# Antibody Fv variants against a polyketide cyclase from Mycobacteriaceae

Target sequence: MSNKLRSVEGSSPCSAPAETVWAVWTDPSAWPGEVIEMGSVNGDFAVGSRVGVKVKGGVKTYSTLTRVERPSIWTSVTKFPGLTLTYEHTIEPHEAGTLLTERVIMGGAFAGVAHLALRRNLRETFTAVTGYIGQLAESRLPR

Starting Fv, numbered sequentially along each chain: VH: QVQLQQPGSELVRPGASVKLSCKASGYDLTNKLVHWVKQRPGQGLEWIGNIYSPLNNANYNEKFKRKATLTVDTSSNTAYMELSSLTSEDSAVYFCTVGALEYWGQGTSVTVSS VL: DVVMTQTPLSLPVSLGDQASISCRSSQSLLTSNGVSYLHWYLQKPGQSPKLLIYKVSERLSGVPDRFSGSGSGTDFTLKISRVEAEDLGVYFCSQHKGKYVTFGGGTKLEIK

Here is the predicted structure of the unmutated complex.
């Protein structure tokens, strides 16, 4: 029986330009507020650095940056025994602004079980987080 | 063209509440940030908080978290701030402003009789 | 909590003088793309604040070129090269890096 890749995502539009969204999303010190309780990075926001996040109502998690391509995408990975979580954060043109998407790709022996157990909660969380990051970006520059 | 219309003044008694309005024209509050700012006579500006209507998310300055409640009615294109348990320290002009604070209402002067 | 400190509190000038207003933040406003999200406002008596300069140095349309902004990180300056009567009032800086906006205490530009 082969391991299957499973994914879940959430998206939110905002009116801010991609570079403004990038500046917010790659600065964990700016994240704390009503949706994100804590954000951290152990150095520059660059491949190999560790990002910590605690979403309100969740547990603190850490991931390692694997791709940082300004202003369009950054990715990170968390590994557990039998489960690999790859997080993708994308910024795309959308109507009069940008679309923020957070997606997790689950791999390993437990990916199917993790996907079934977590997909609804993660979809809701990613939608809330991307909306919140977009709000922060919108408050920075006049439109 | 963009206008944020606020009542000119409100007289209120100590201990009461007041709900201030901010009606936008030429600017659709749907999917936009609305902020509120306090200014006492002859004094600086204090940011009270903001609200983003689609998620009904309000963020408050800690100083005002138990004083102000922010709402938006997108059907009437009007933002509201309710101030509770009024004291003389709440006598001020209250502005609404939007986005990154680029458009401002003319402010409502609230006077709390003491 | 980002505290914004403006100096001076009052700046008396003669018309035609150069004016310089300082704004200092308790924390760096610099973001990962090298941008500081600091804006300047003018509030004339009896009016609401009006945005003059955003992103440290970008003038809004209609703002005269005698206004210039500079700075990065924690230290920012607004300069007026030749003060005119219409420039009188109170100037505020504001920071927009995080979810909270905070203002400087204001600088009153007034006739000597």
């Amino acid at each position: 029986m082969s391991n299957k890749l499973r994914s879940v995502e959430g998206s939110s539009p905002c009116s801010a330009p991609a570079e403004t969204v990038w500046a917010v999303w790659t600065d964990p010190s700016a994240w704390p507020g009503e949706v994100i309780e804590m954000g951290s990075v152990n150095g520059d926001f660059a491949v190999g650095s560790r990002v910590g996040v605690k979403v309100k109502g969740g547990v603190k998690t850490y991931s390692t940056l694997t791709r940082v391509e300004r202003p369009s995408i950054w990715t990170s990975v968390t590994k557990f025994p039998g489960l690999t979580l790859t997080y993708e954060h994308t910024i795309e043109p959308h109507e009069a602004g940008t679309l923020l998407t957070e997606r997790v790709i689950m791999g390993g022996a437990f990916a199917g079980v993790a996907h079934l157990a977590l997909r609804r909660n993660l979809r809701e969380t990613f939608t809330a987080v991307t909306g919140y990051i977009g709000q922060l970006a919108e408050s920075r520059l006049p439109r | 063209q963009v206008q944020l219309q606020q009542p000119g003044s409100e007289l209120v008694r100590p201990g009461a509440s007041v709900k201030l309005s901010c009606k936008a024209s030429g600017y659709d509050l749907t999917n936009k940030l609305v902020h509120w700012v306090k200014q006492r006579p002859g004094q600086g500006l204090e940011w009270i908080g903001n609200i983003y209507s689609p998620l009904n998310n309000a963020n408050y300055n800690e100083k005002f978290k138990r004083k102000a409640t922010l709402t938006v009615d997108t059907s009437s294109n009007t933002a509201y701030m309710e101030l509770s348990s009024l004291t003389s320290e709440d006598s001020a002009v209250y502005f609404c402003t939007v986005g990154a604070l680029e458009y401002w209402g003319q402010g409502t002067s609230v006077t709390v009789s003491s | 909590d980002v505290v914004m400190t403006q100096t001076p509190l009052s700046l008396p000038v003669s018309l035609g003088d150069q004016a310089s207003i300082s704004c200092r933040s308790s924390q760096s406003l610099l973001t990962s793309n090298g941008v500081s999200y600091l804006h300047w406002y003018l509030q004339k008596p009896g009016q609401s604040p009006k945005l003059l300069i955003y992103k440290v140095s970008e003038r809004l349309s209609g703002v005269p070129d005698r206004f210039s902004g500079s700075g990065s990180g924690t230290d920012f300056t607004l300069k007026i090269s030749r003060v005119e009567a219409e420039d009188l009032g109170v100037y505020f800086c504001s920071q927009h890096k995080g979810k909270y906006v905070t203002f400087g205490g204001g600088t009153k530009l007034e006739i000597k």

All structures and binding effects described here were computed, and none is an experimental finding.

## 1. Heavy-chain position 59

Mutating heavy-chain asparagine 59 to serine, in CDR-H2, was predicted to weaken binding. The asparagine had only grazed target Glu34, Tyr132 and Gln135. The variant could not be placed reliably on the target, leaving the loss unexplained and the starting design as the incumbent.

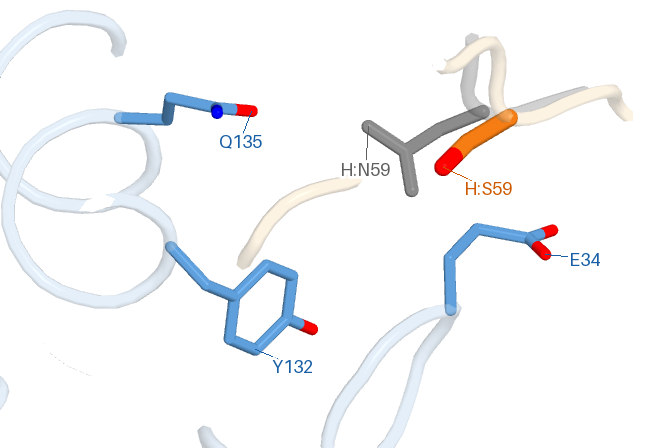
Heavy-chain asparagine 59 to serine, overlaid on the earlier pose, with the old side chain gray, the new one orange and target Glu34, Tyr132 and Gln135 blue. These views use one predicted model apiece and draw its polar contacts as dashes; the description keeps to bonds found in a majority of the models.

## 2. Light-chain position 96

Light-chain histidine 96 to phenylalanine, in CDR-L3, gave a large predicted loss. The histidine had hydrogen-bonded to the backbone of target Ser139 and rested against Arg140. The variant's pose was uncertain, but a phenyl ring cannot make that bond, which may account for the result.

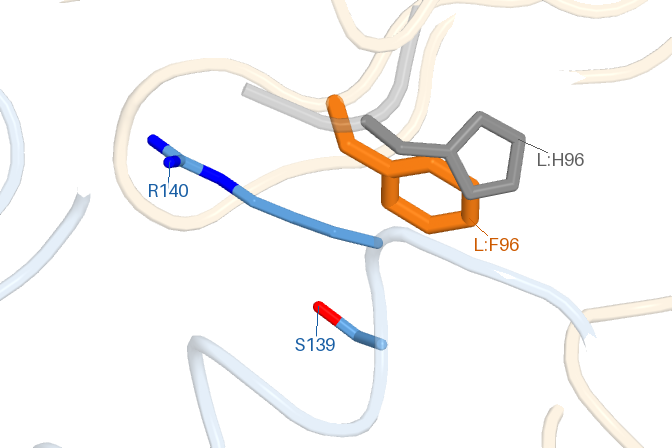
Light-chain histidine 96 to phenylalanine, overlaid on the earlier pose beside target Ser139 and Arg140.

## 3. Light-chain position 39

With light-chain histidine 39 changed to valine, the Fv was expected to be a much weaker binder. This CDR-L1 histidine had hydrogen-bonded to the backbone of target Arg140. No dependable pose emerged, though a short, nonpolar valine would presumably leave that backbone without its partner.

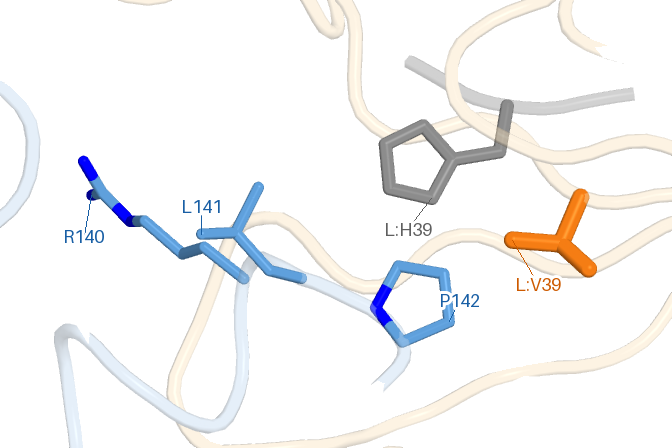
Light-chain histidine 39 to valine, with target Arg140, Leu141 and Pro142.

## 4. Heavy-chain position 30

Heavy-chain threonine 30 to lysine, in CDR-H1, produced a large predicted gain and became the incumbent. Neither residue made a persistent contact with the target, but the pose shifted. Heavy-chain Lys32 formed a salt bridge with target Glu138, and the backbones of heavy-chain Asn31 and Leu33 hydrogen-bonded to target Gln135, while Leu33 left target Ser139. The benefit seems to have been indirect, arising from a better-seated loop, although the contacts did not show why lysine caused the shift.

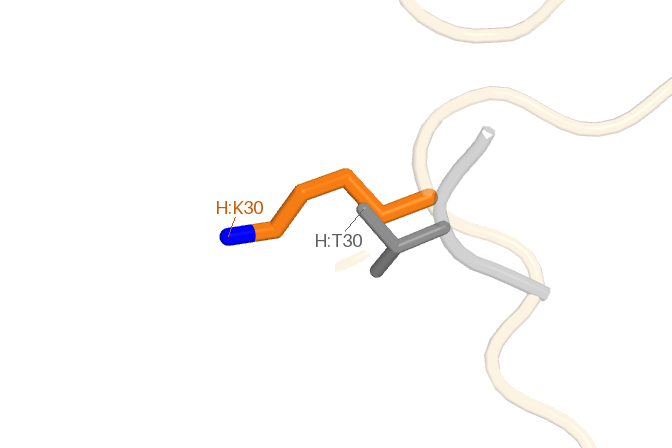
Heavy-chain threonine 30 to lysine, with the old binder overlaid on the new pose and no target residue near enough to draw.

## 5. Light-chain position 31

The variant taking light-chain threonine 31 to phenylalanine underperformed badly in silico. The threonine, in CDR-L1, had made only glancing contact with target Ala23 and Arg140. A bulky ring may have crowded that spot, but without a trustworthy pose this remained a guess.

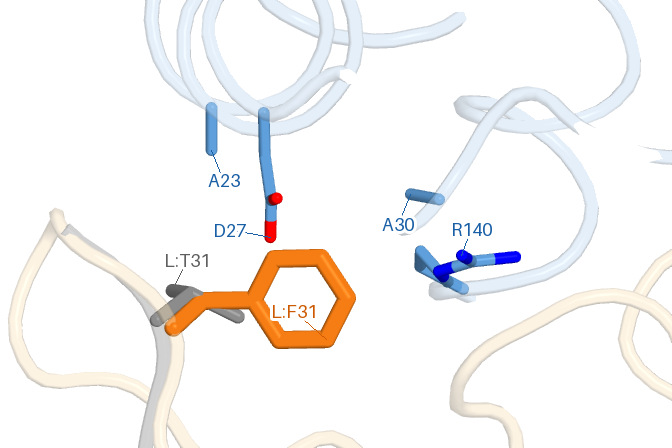
Light-chain threonine 31 to phenylalanine, with target Ala23, Asp27, Ala30 and Arg140.

## 6. Light-chain position 99

Light-chain lysine 99 to glutamine, in CDR-L3, was predicted to strengthen binding and was carried forward. In the incumbent, the lysine had simply leaned on target Pro32. Glutamine settled against target Gly33, Glu34 and Tyr132, hydrogen-bonding to the Glu34 backbone and to Tyr132. Its neutral amide can both donate and accept hydrogen bonds, which probably suited this site. Elsewhere, heavy-chain Lys65 gained a salt bridge with target Glu34, and heavy-chain Leu55 lost contact with target Val35.

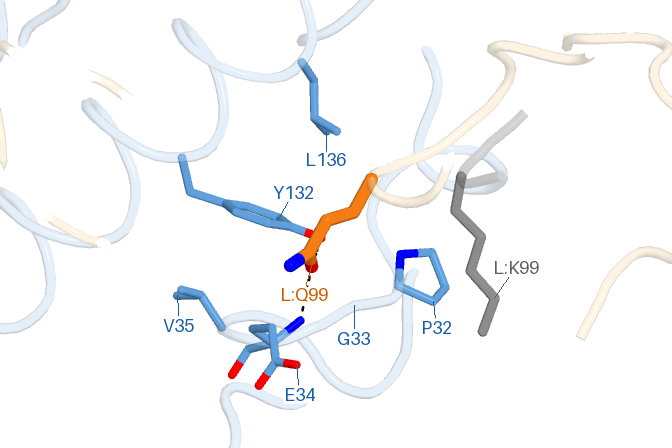
Light-chain lysine 99 to glutamine, with the target loop from Pro32 to Val35, plus Tyr132 and Leu136.

## 7. Light-chain position 98

Changing light-chain glycine 98 to aspartate left predicted binding essentially unchanged, and the incumbent stood. Both residues merely brushed target Ala30, Leu136 and Ser139. This CDR-L3 position apparently had room for a small charged side chain but offered it no partner.

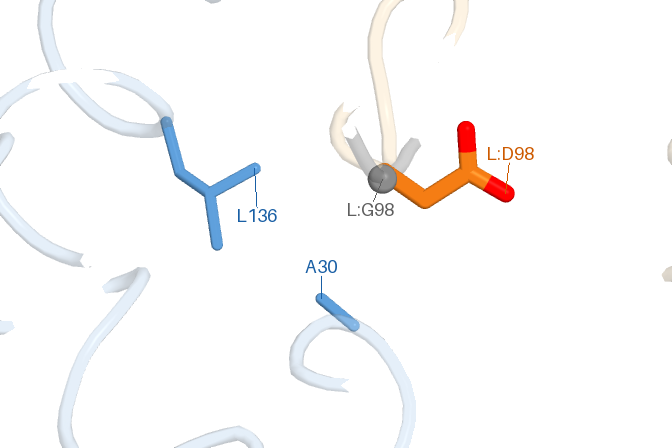
Light-chain glycine 98 to aspartate, with target Ala30 and Leu136.

## 8. Heavy-chain position 59 and light-chain position 60

Heavy-chain asparagine 59 to serine, combined with light-chain leucine 60 to phenylalanine, outperformed the incumbent in silico and replaced it. By this stage Asn59 lay against target Glu34 and hydrogen-bonded to target Gln135, and serine kept only the hydrogen bond. In CDR-L2, the leucine had hardly reached target Pro142, whereas phenylalanine packed against it.

Aromatic rings pair well with proline, so that contact was a plausible source of the gain. However, phenylalanine was never tested alone, and serine's earlier loss came in a different background and pose, so neither mutation could be given the credit.

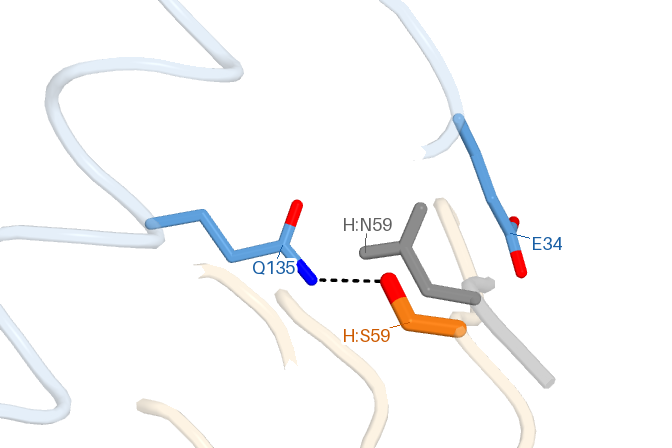
Heavy-chain asparagine 59 to serine, with target Glu34 and Gln135.

## 9. Light-chain position 97

Light-chain lysine 97 to phenylalanine, in CDR-L3, was predicted to bind about as well as the incumbent and was not kept. Lysine had touched and hydrogen-bonded to target Ser29. The ring lay against target Ser29 and Ala30, and the position's backbone bond to target Arg140 survived. The added packing may have offset the losses, which included hydrogen bonds from light-chain Ser32 and heavy-chain Glu102 to the backbones of target Thr26 and Arg143, respectively.

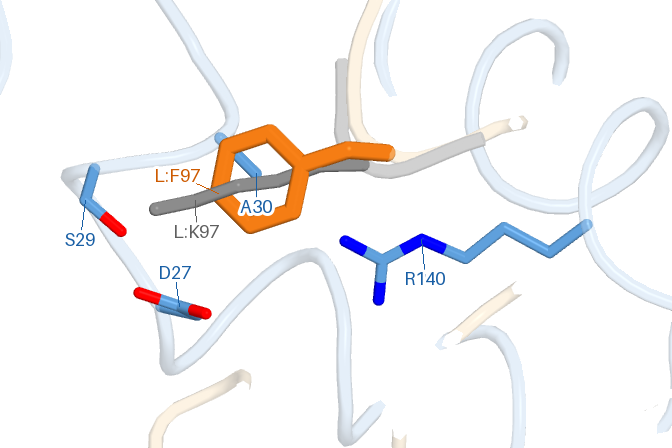
Light-chain lysine 97 to phenylalanine, with target Asp27, Ser29, Ala30 and Arg140.

## 10. Heavy-chain position 59 and light-chain position 37

Pairing heavy-chain serine 59 to threonine with light-chain tyrosine 37 to tryptophan resulted in a predicted loss. Threonine gave up serine's hydrogen bond to target Gln135 and only skimmed that residue and Glu34. Tryptophan, in CDR-L1, kept tyrosine's packing against target Arg140 and Leu141 and also reached Ala23. Heavy-chain Ala100 and light-chain His96 made new contacts with target Arg140 too. The missing hydrogen bond may have outweighed these additions, or the larger ring may have fitted poorly, but the two effects could not be separated.

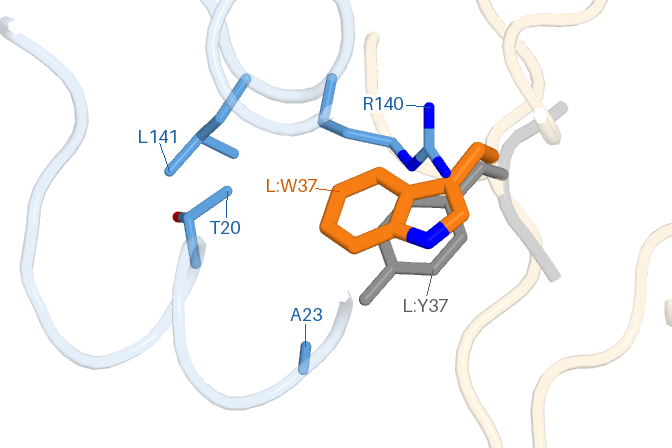
Light-chain tyrosine 37 to tryptophan, with target Thr20, Ala23, Arg140 and Leu141.

## 11. Heavy-chain position 100

Heavy-chain alanine 100 to tyrosine, in CDR-H3, was predicted to weaken binding sharply. Tyrosine retained alanine's contacts with target Leu141 and Pro142, and added packing against Arg140 and a hydrogen bond to its backbone. However, nearby heavy-chain Glu102 lost both its contact with target Pro142 and its bond to the Arg143 backbone, touching Arg143 instead. Light-chain Thr31 also left target Asp27. The large ring probably disturbed the fit of the target's C-terminal tail, costing more than its new contacts returned.

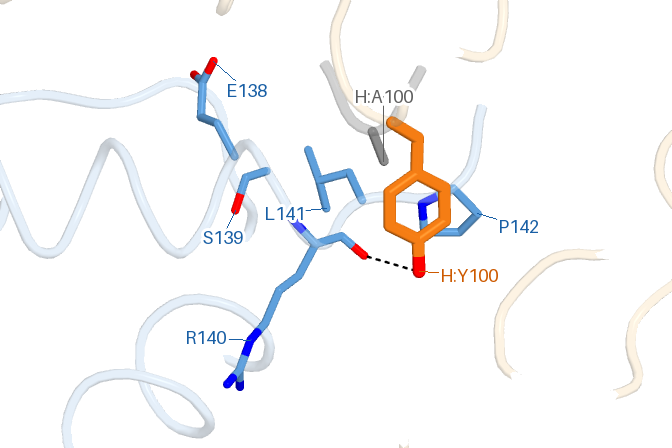
Heavy-chain alanine 100 to tyrosine, with the target stretch from Glu138 to Pro142.

## 12. Light-chain position 97

A large predicted loss followed the mutation of light-chain lysine 97 to proline. The backbone bond to target Arg140 remained, and light-chain Tyr37 gained a hydrogen bond to the same residue, but all contact with target Ser29 disappeared. Farther off, heavy-chain Asn31 and Lys32 lost target Ser15, and heavy-chain Leu33 lost target Glu138. Phenylalanine had shown that the Ser29 hydrogen bond was dispensable, so the likelier causes were the lost packing and proline's rigid backbone.

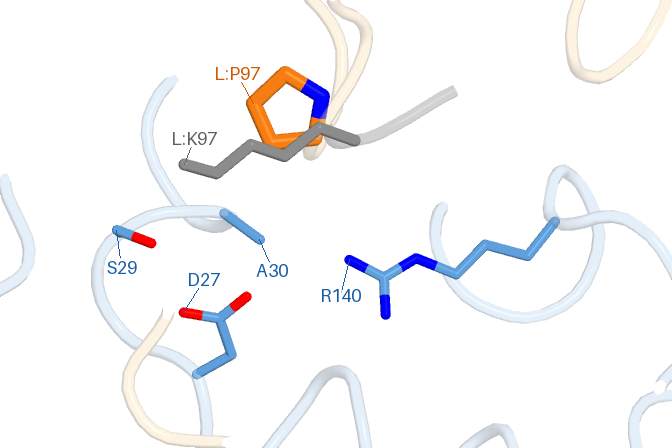
Light-chain lysine 97 to proline, with target Asp27, Ser29, Ala30 and Arg140.

## 13. Light-chain position 30

Light-chain leucine 30 to phenylalanine made no appreciable difference in silico and was not adopted. Either side chain had only marginal contact with target Ser29, suggesting that this CDR-L1 position lay too far from the surface for extra bulk to matter.

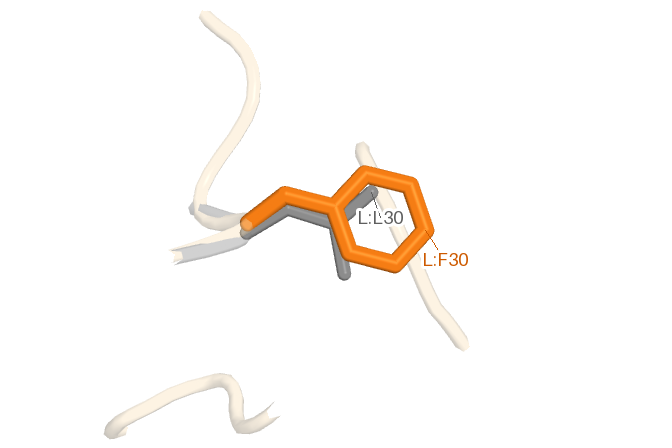
Light-chain leucine 30 to phenylalanine, with no target residue near enough to draw.

## 14. Light-chain position 99

With light-chain glutamine 99 changed back to lysine, the Fv was predicted to bind far worse. Lysine returned to target Pro32, giving up the packing against Gly33, Glu34 and Tyr132 and the hydrogen bond to the Glu34 backbone. Heavy-chain Asn31, Leu33 and Asn50 also lost contacts with target Ser15, Glu138 and Gln135, respectively. Glutamine was thus preferred in both backgrounds, perhaps because it helped hold the whole Fv in place.

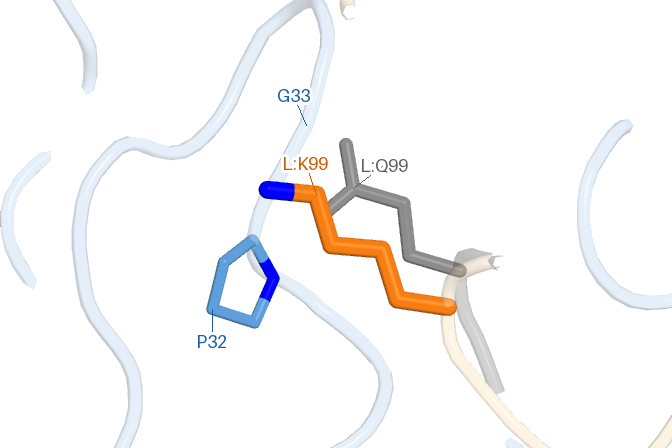
Light-chain glutamine 99 to lysine, with the old binder overlaid on the new pose beside target Pro32 and Gly33.

## The final design and what the predictions favor

The best design was variant 8, which had a confidently modelled interface and was expected to be a much stronger binder than the starting Fv. It carried heavy-chain threonine 30 to lysine and asparagine 59 to serine, with light-chain leucine 60 to phenylalanine and lysine 99 to glutamine.

Final Fv: VH: QVQLQQPGSELVRPGASVKLSCKASGYDLKNKLVHWVKQRPGQGLEWIGNIYSPLNNASYNEKFKRKATLTVDTSSNTAYMELSSLTSEDSAVYFCTVGALEYWGQGTSVTVSS VL: DVVMTQTPLSLPVSLGDQASISCRSSQSLLTSNGVSYLHWYLQKPGQSPKLLIYKVSERFSGVPDRFSGSGSGTDFTLKISRVEAEDLGVYFCSQHKGQYVTFGGGTKLEIK

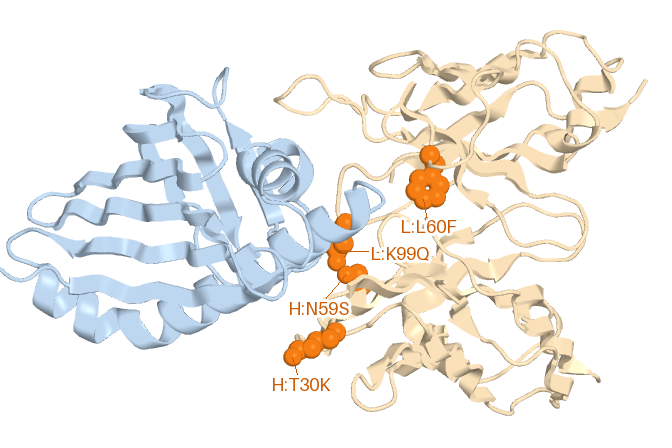
The final complex, with the target pale blue, the binder pale orange and the side chains that differ from the start as orange spheres.

The predictions favored a binder that gripped the target's C-terminal stretch, from Ser139 to Arg143, with both polar and nonpolar groups. Light-chain His39 and His96 and heavy-chain Glu102 hydrogen-bonded to its backbone. Light-chain Tyr37, Leu51, Tyr54, Lys55 and Phe60 packed around its side chains, alongside a small alanine at heavy-chain position 100.

Neutral polar side chains suited the other main patches. Light-chain Gln99 engaged the target loop at Gly33 and Glu34, while heavy-chain Asn50, Asn57 and Ser59 hydrogen-bonded to target Gln135, with heavy-chain Leu33 and Tyr52 packing beside them. Lysine was favored at heavy-chain position 30, apparently through its effect on the pose.

The changes to avoid, on these predictions, were nonpolar replacements for either light-chain histidine, large rings at heavy-chain 100 or light-chain 31, proline at light-chain 97 and lysine at light-chain 99. Extra contacts were not enough when they came at the expense of the surrounding fit.